The target was a DUF1508 domain-containing protein from Bacteroidota.

Target sequence: MAKYVMTKTSDNEFRWVLKAGNGEPLLTSETFTTKQNCRASIESSKKNLGDDSFKKLDSVRHQPYFTQVAGNHQPLATSEMYASAQSRDNGIESVRKNAPDAQIEDLT

Starting minibinder sequence: ESALEALRRRLAARVKKFPTARRAFEAQGADPARFERLMRDVEANASRFSEDERTLFKWVLYLYNEEKEERERRR

Predicted complex (target, then binder):
């Protein structure tokens, strides 16, 4: 079962990673100074799953990836780099499938 | 404060502890060619960086692309 895994960063902030059931990381959030804001970001991630919630991007080495955005265009999280546009698109669909029912695993 | 301005402010604070990310952040607004060369090196050598640093580089890259798009709209 997919999970939002919440951890502390090395610089003492909070962030979440949405992991698929096989442990594959799908999304990694920005960081937050409080756990409360990190949890609120998880709830925003669960609500922003529409066609306009994902910005498709390329790295400087032309590797496809995506960013999840809120309705006010606030960036929520970034994906891993993918080998192809098709695998990036599959990653977006995996987020849409897994996020609604994913539970929070608090490892902070 | 816009969402992009808030991201810029938070990144400016976070990169202080990560020298390579700081160099990327400083270049992204001033020297696009240097930024892209640095980021190509980072991407080619990703295993040398911690997960926290790799995520930080992605956010700096996001800022770079958004500000570049904003400048192109103003032409």
């Amino acid at each position: 079962m997919a999970k939002y895994v919440m951890t502390k960063t090395s610089d003492n902030e909070f962030r979440w990673v949405l992991k698929a059931g096989n442990g594959e990381p799908l999304l990694t959030s920005e960081t937050f100074t409080t756990k409360q804001n990190c949890r609120a970001s998880i709830e925003s991630s669960k609500k922003n799953l529409g066609d306009d919630s994902f910005k498709k991007l390329d790295s400087v080495r032309h590797q496809p990836y995506f960013t999840q955005v809120a309705g006010n265009h606030q960036p929520l999280a970034t994906s891993e780099m993918y080998a192809s546009a098709q695998s990036r698109d599959n990653g977006i669909e995996s987020v849409r499938k897994n996020a609604p029912d994913a539970q929070i695993e608090d490892l902070t | 404060e816009s969402a992009l301005e808030a991201l810029r402010r938070r990144l400016a604070a976070r990169v202080k502890k990560f020298p390579t990310a700081r160099r990327a952040f400083e270049a992204q607004g001033a020297d696009p060619a240097r930024f892209e060369r640095l980021m190509r090196d980072v991407e080619a050598n990703a295993s040398r960086f911690s997960e926290d640093e790799r995520t930080l580089f992605k956010w700096v890259l996001y800022l770079y692309n958004e500000e570049k798009e904003e400048r192109e709209r103003r032409r």

All structures and binding outcomes described here were computed, and none came from measurement.

## Variant 1

F18A, R40H and E69W together made a poorer predicted binder than the starting design. Binder A18 lost the packing of F18 against target D11, and H40 touched target R61 but no longer V60. W69 gave up a salt bridge to target K55 and found no lasting partner. Any of these losses could have contributed.

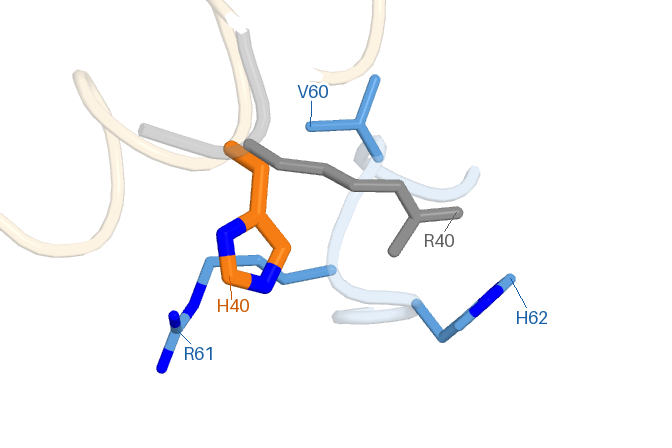
R40H near target V60, R61 and H62, with the old side chain in gray, the new one in orange and target residues in blue. Throughout, dashed lines are the polar contacts of just the one model drawn; the text follows the consensus of the predictions, so the two can differ.

## Variant 2

K58M, in helix 4, left the modelled interaction about as strong as before and was not kept. The lysine had formed a salt bridge with target E80 and a hydrogen bond to the S79 backbone. Methionine lost these but added target Y65 to the packing against T78 and M81, perhaps an even exchange of polar for nonpolar contact.

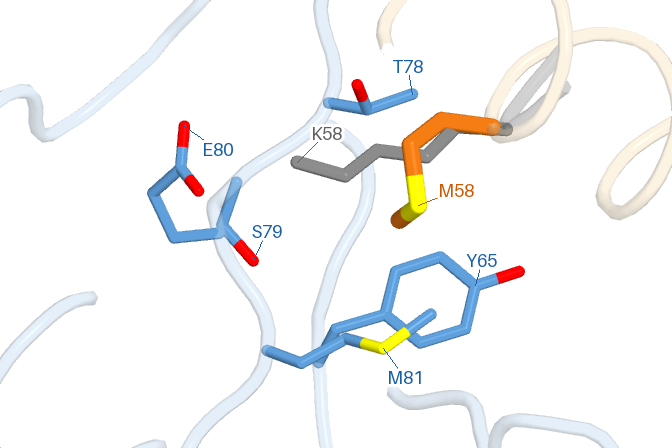
K58M with target Y65, T78, S79, E80 and M81.

## Variant 3

With Y62E alone, the modelled interaction became much weaker. The helix 4 tyrosine had rested against target L57, T67 and P75, and the variant could not be placed reliably. Removing the ring while adding negative charge near binder E66 may have been too costly.

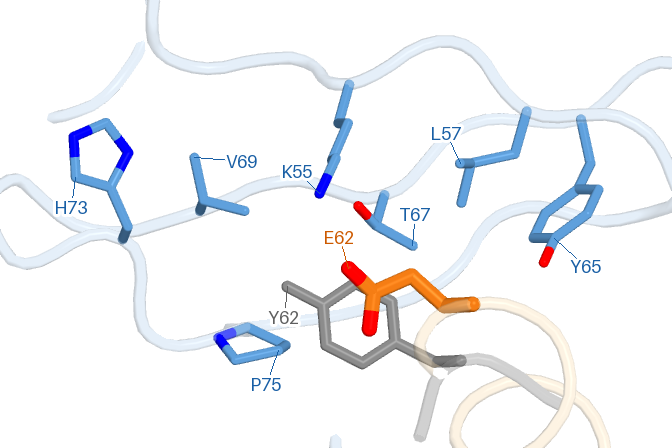
Y62E with target K55, L57, T67 and P75.

## Variant 4

Combining K58M, Y62E and E66M gave a better predicted binder, which became the running best. Binder E62 took over the salt bridge that E66 had made to target K55, and both E62 and M66 lay against target P75. Binder M58 contacted target Y65 and M81. New hydrogen bonds joined binder W59 to the target S29 backbone and binder N65 to target Y65.

Alone, K58M had been neutral and Y62E damaging. Replacing binder E66, one helical turn from E62, plausibly relieved repulsion between the acids, although E66M was never tested separately.

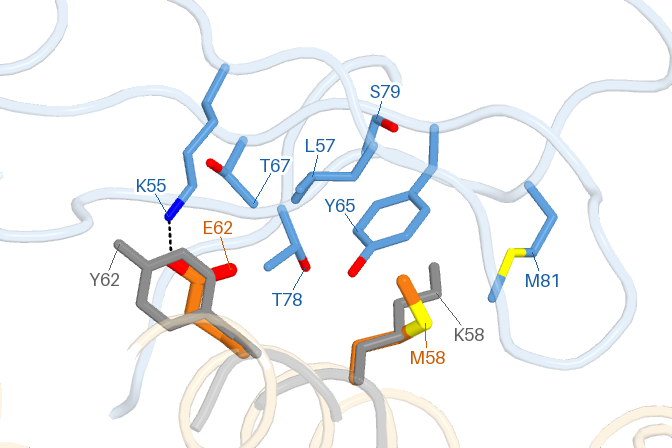
Y62E and K58M with target K55, L57, Y65 and M81.

## Variant 5

F18R, E43D and T55R produced a far poorer predicted binder, with no dependable binding mode. In the running best, binder F18 and T55 had touched target D11 and T28, respectively, while binder E43 hydrogen-bonded to target S59 and the R61 backbone. Aspartate may have been too short for those bonds, or arginine too bulky at position 55.

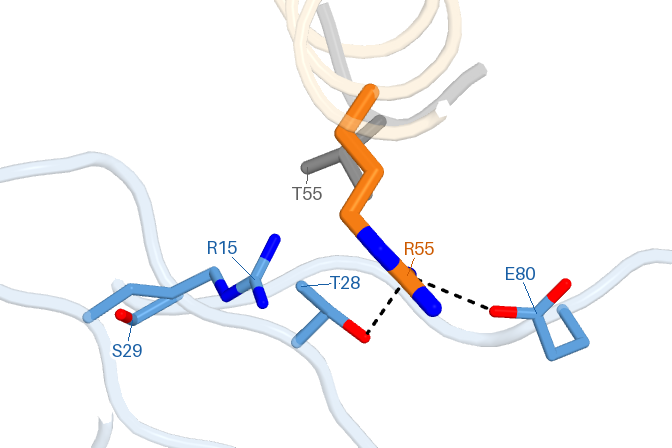
T55R with target R15, T28, S29 and E80.

## Variant 6

The modelled interaction weakened greatly with W59Y and M66W. Binder Y59 hydrogen-bonded to the target backbone at T28 and E30 but lost the tryptophan's packing across P75 to T78. Binder W66 touched target H73 as well as P75, and binder R10 lost its bonds to target E13 and T31. The smaller ring at position 59 was a likely cause, though not an isolated one.

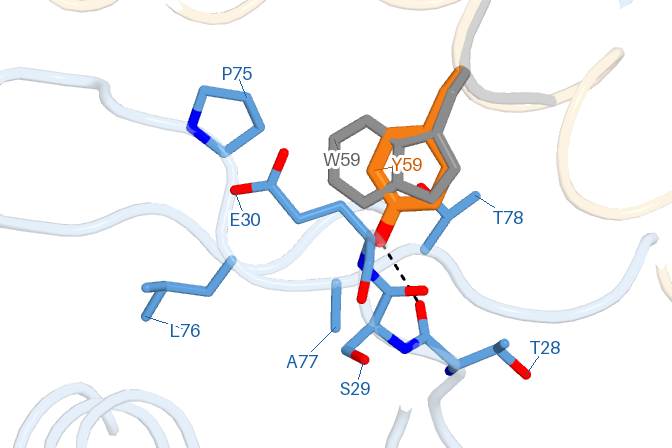
W59Y with target T28 to E30 and P75 to T78.

## Variant 7

A far poorer predicted binder resulted from R14A, D52H and M58L, and its position on the target was uncertain. The changes removed the charges behind salt bridges from binder R14 to target D11 and from binder D52 to target R15. That loss could explain the result, but branched leucine might also have fitted less well against target Y65 and M81.

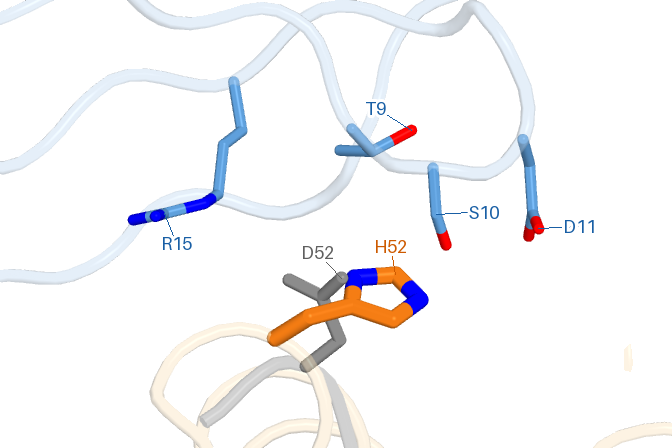
D52H with target T9, S10, D11 and R15.

## Variant 8

R10D with E43N made the modelled interaction much weaker, leaving no trustworthy complex. Binder R10, in helix 1, had paired with target E13 and hydrogen-bonded to T31, so aspartate probably faced a like charge. In helix 3, the shorter, neutral asparagine may have failed to maintain the bonds to target S59 and the R61 backbone.

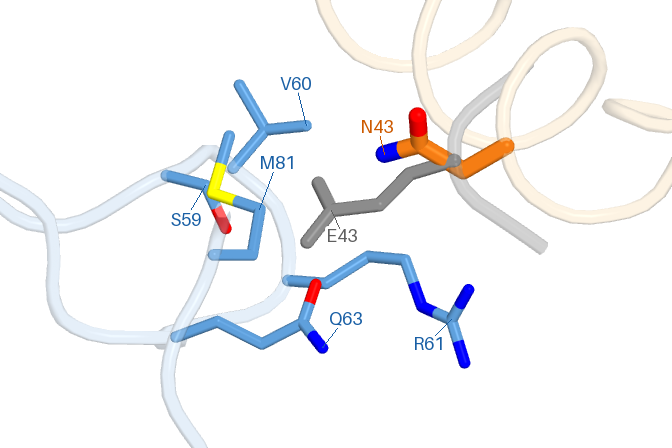
E43N with target S59, V60 and R61.

## Variant 9

A3P and T55V yielded a better predicted binder and were both carried forward. Proline, near the start of helix 1 where it is often tolerated, retained alanine's contact with target Q74. Valine kept threonine's packing against target T28 and also reached R15, suggesting that a methyl suited this site better than a hydroxyl. Neither change was tested alone. The gain came although binder R14 lost its hydrogen bond to target T31 and approached the like charge of target R15.

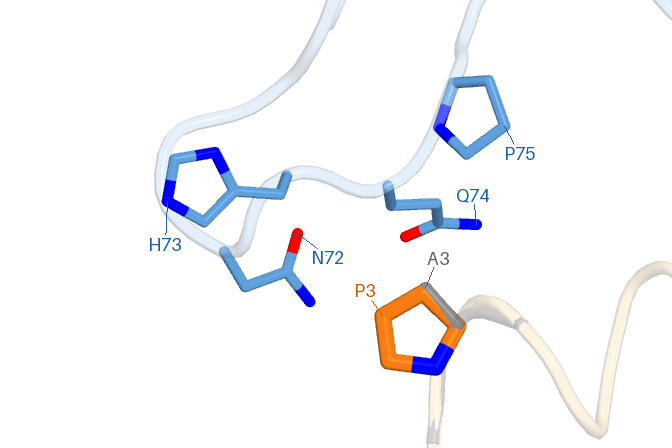
A3P with target N72, H73, Q74 and P75.

## Variant 10

After A46F, the design was neither a better nor a poorer predicted binder, and the running best stood. The helix 3 alanine had lacked a consistent partner, whereas phenylalanine reached target M81. Binder R10 switched from target E13 and T31 to E30, and binder R14 regained its bond to target T31. The added packing brought no evident net benefit.

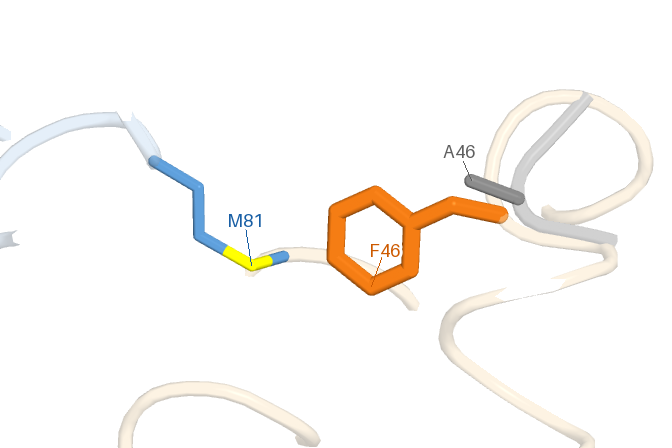
A46F beside target M81.

## Variant 11

R14T, W59I and E62R sharply weakened the modelled interaction, and no reliable placement emerged. Threonine could not preserve the salt bridge to target D11, and isoleucine lacked the broad ring that had spanned target S29, E30 and P75 to T78. Arginine brought positive charge to a position previously paired with target K55. Each was a plausible cause.

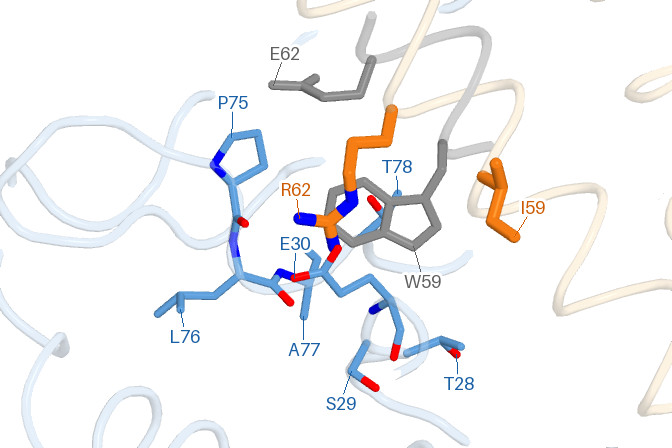
W59I and E62R with target T28 to E30 and P75 to T78.

## Variant 12

The variant carrying R14Y, V55E and W59N was a much poorer predicted binder. Its contacts could not be assigned with confidence. It presumably lost the salt bridge to target D11 and most of the tryptophan's packing, while placing a charge where valine had lain against target R15 and T28.

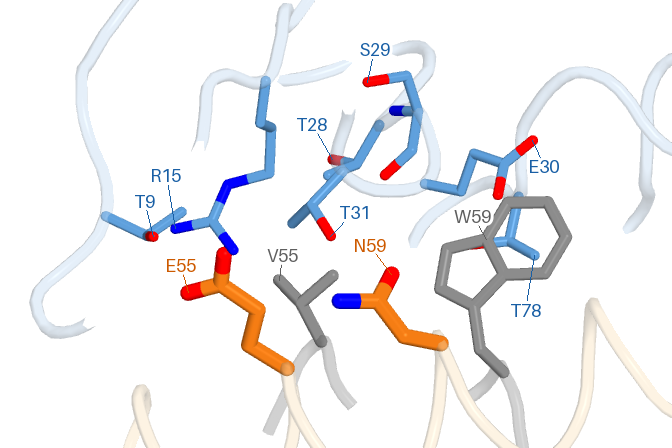
W59N and V55E, laid onto the earlier design's pose, with target R15, T28, S29, E30 and T78.

## Variant 13

With F18Y and D52T, the modelled interaction grew far weaker. Binder Y18 gained a hydrogen bond to target D11, but T52 only grazed target T9, losing aspartate's hydrogen bonds to S10 and salt bridge to R15. Binder E51 paired with target R15 instead, and binder R10 shifted from target E13 and T31 to E30. Loss of the aspartate's bonds seemed the likeliest explanation.

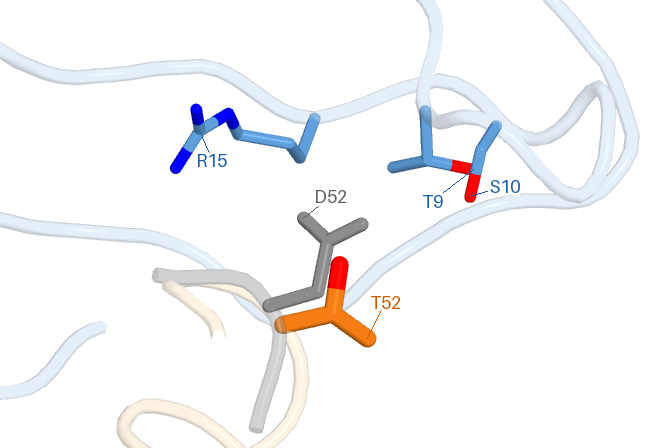
D52T with target T9, S10 and R15.

## Variant 14

N65Q strengthened the modelled interaction and entered the running best. This helix 4 glutamine kept asparagine's hydrogen bond to target Y65, and its extra methylene apparently let it also pack against target L57 and bond to the D58 backbone. Elsewhere, binder R10 gained a salt bridge to target E30, and binder R14 a hydrogen bond to target T31.

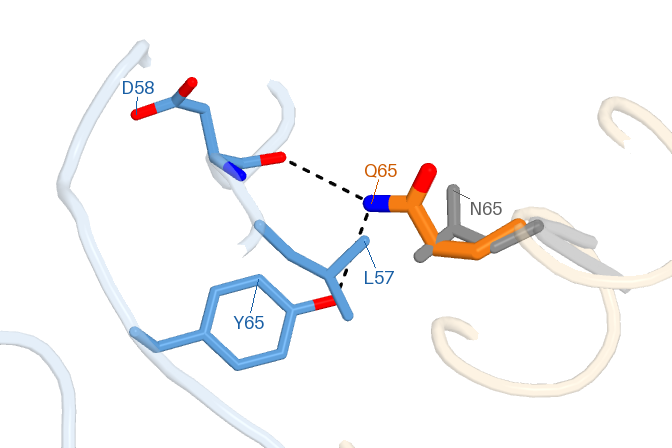
N65Q with target L57, D58 and Y65.

## Variant 15

W59N alone made a far poorer predicted binder, for which no convincing complex was obtained. The tryptophan had hydrogen-bonded to the target S29 backbone and covered S29, E30 and P75 to T78. This single change isolated its importance, and small, polar asparagine probably could not span those segments.

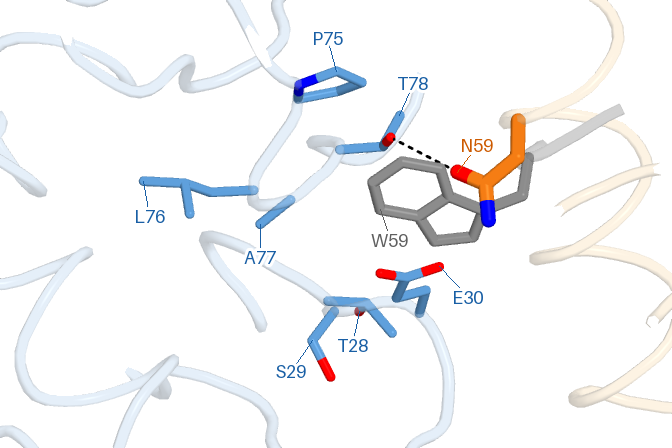
W59N with target T28 to E30 and P75 to T78.

## Variant 16

The strength of the modelled interaction was essentially unchanged by F18Y, A46F and E51L, which were not retained. In the binder's loop, Y18 traded packing against target D11 for a hydrogen bond to S10. Binder F46 again reached target M81, while L51, like the glutamate before it, only brushed target R15. Binder R14 exchanged target D11 for E30 as a salt-bridge partner, and binder D52 lost contact with target T9. Gains and losses may have cancelled.

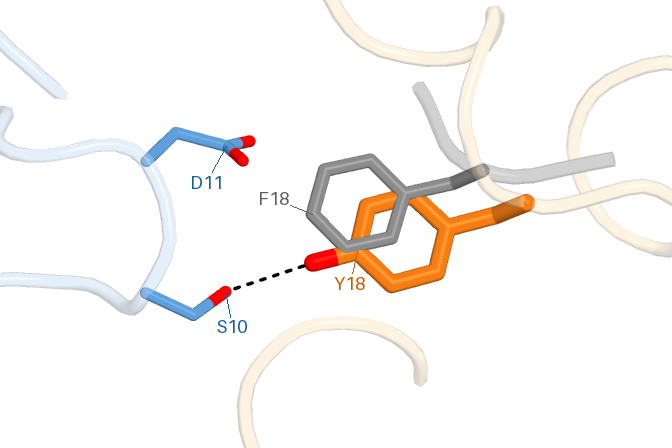
F18Y with target S10 and D11.

## The final design

Variant 14 was the best overall, carrying A3P, T55V, K58M, Y62E, N65Q and E66M. It was a far better predicted binder than the starting design, with a confidently modelled interface.

Final sequence: ESPLEALRRRLAARVKKFPTARRAFEAQGADPARFERLMRDVEANASRFSEDERVLFMWVLELYQMEKEERERRR

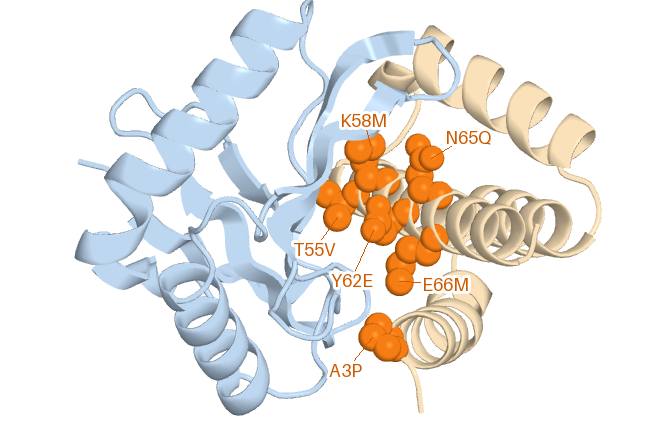
The final complex, with the target in pale blue, the binder in pale orange and side chains that differ from the start as orange spheres.

## What the predictions favored

The predictions favored an interface centered on binder helix 4, with tryptophan at position 59 spanning target S29, E30 and P75 to T78, and glutamine at 65 reaching target L57, D58 and Y65. Combined changes also supported aspartate at 52 for target S10 and R15, valine at 55 against target R15 and T28, and methionines at 58 and 66 against target M81 and P75, respectively. Glutamate at 62, paired with target K55, was favored only alongside those methionines.

Outside helix 4, the predictions favored keeping binder R10 and R14 near target D11, E13 and E30, and binder E43 at target S59 to R61, although none was changed alone. They argued against smaller residues at binder position 59, against introducing E62 by itself beside E66 and, less directly, against removing or reversing the charges at 10, 14 and 52. Extra aromatic bulk at 46 offered no predicted advantage.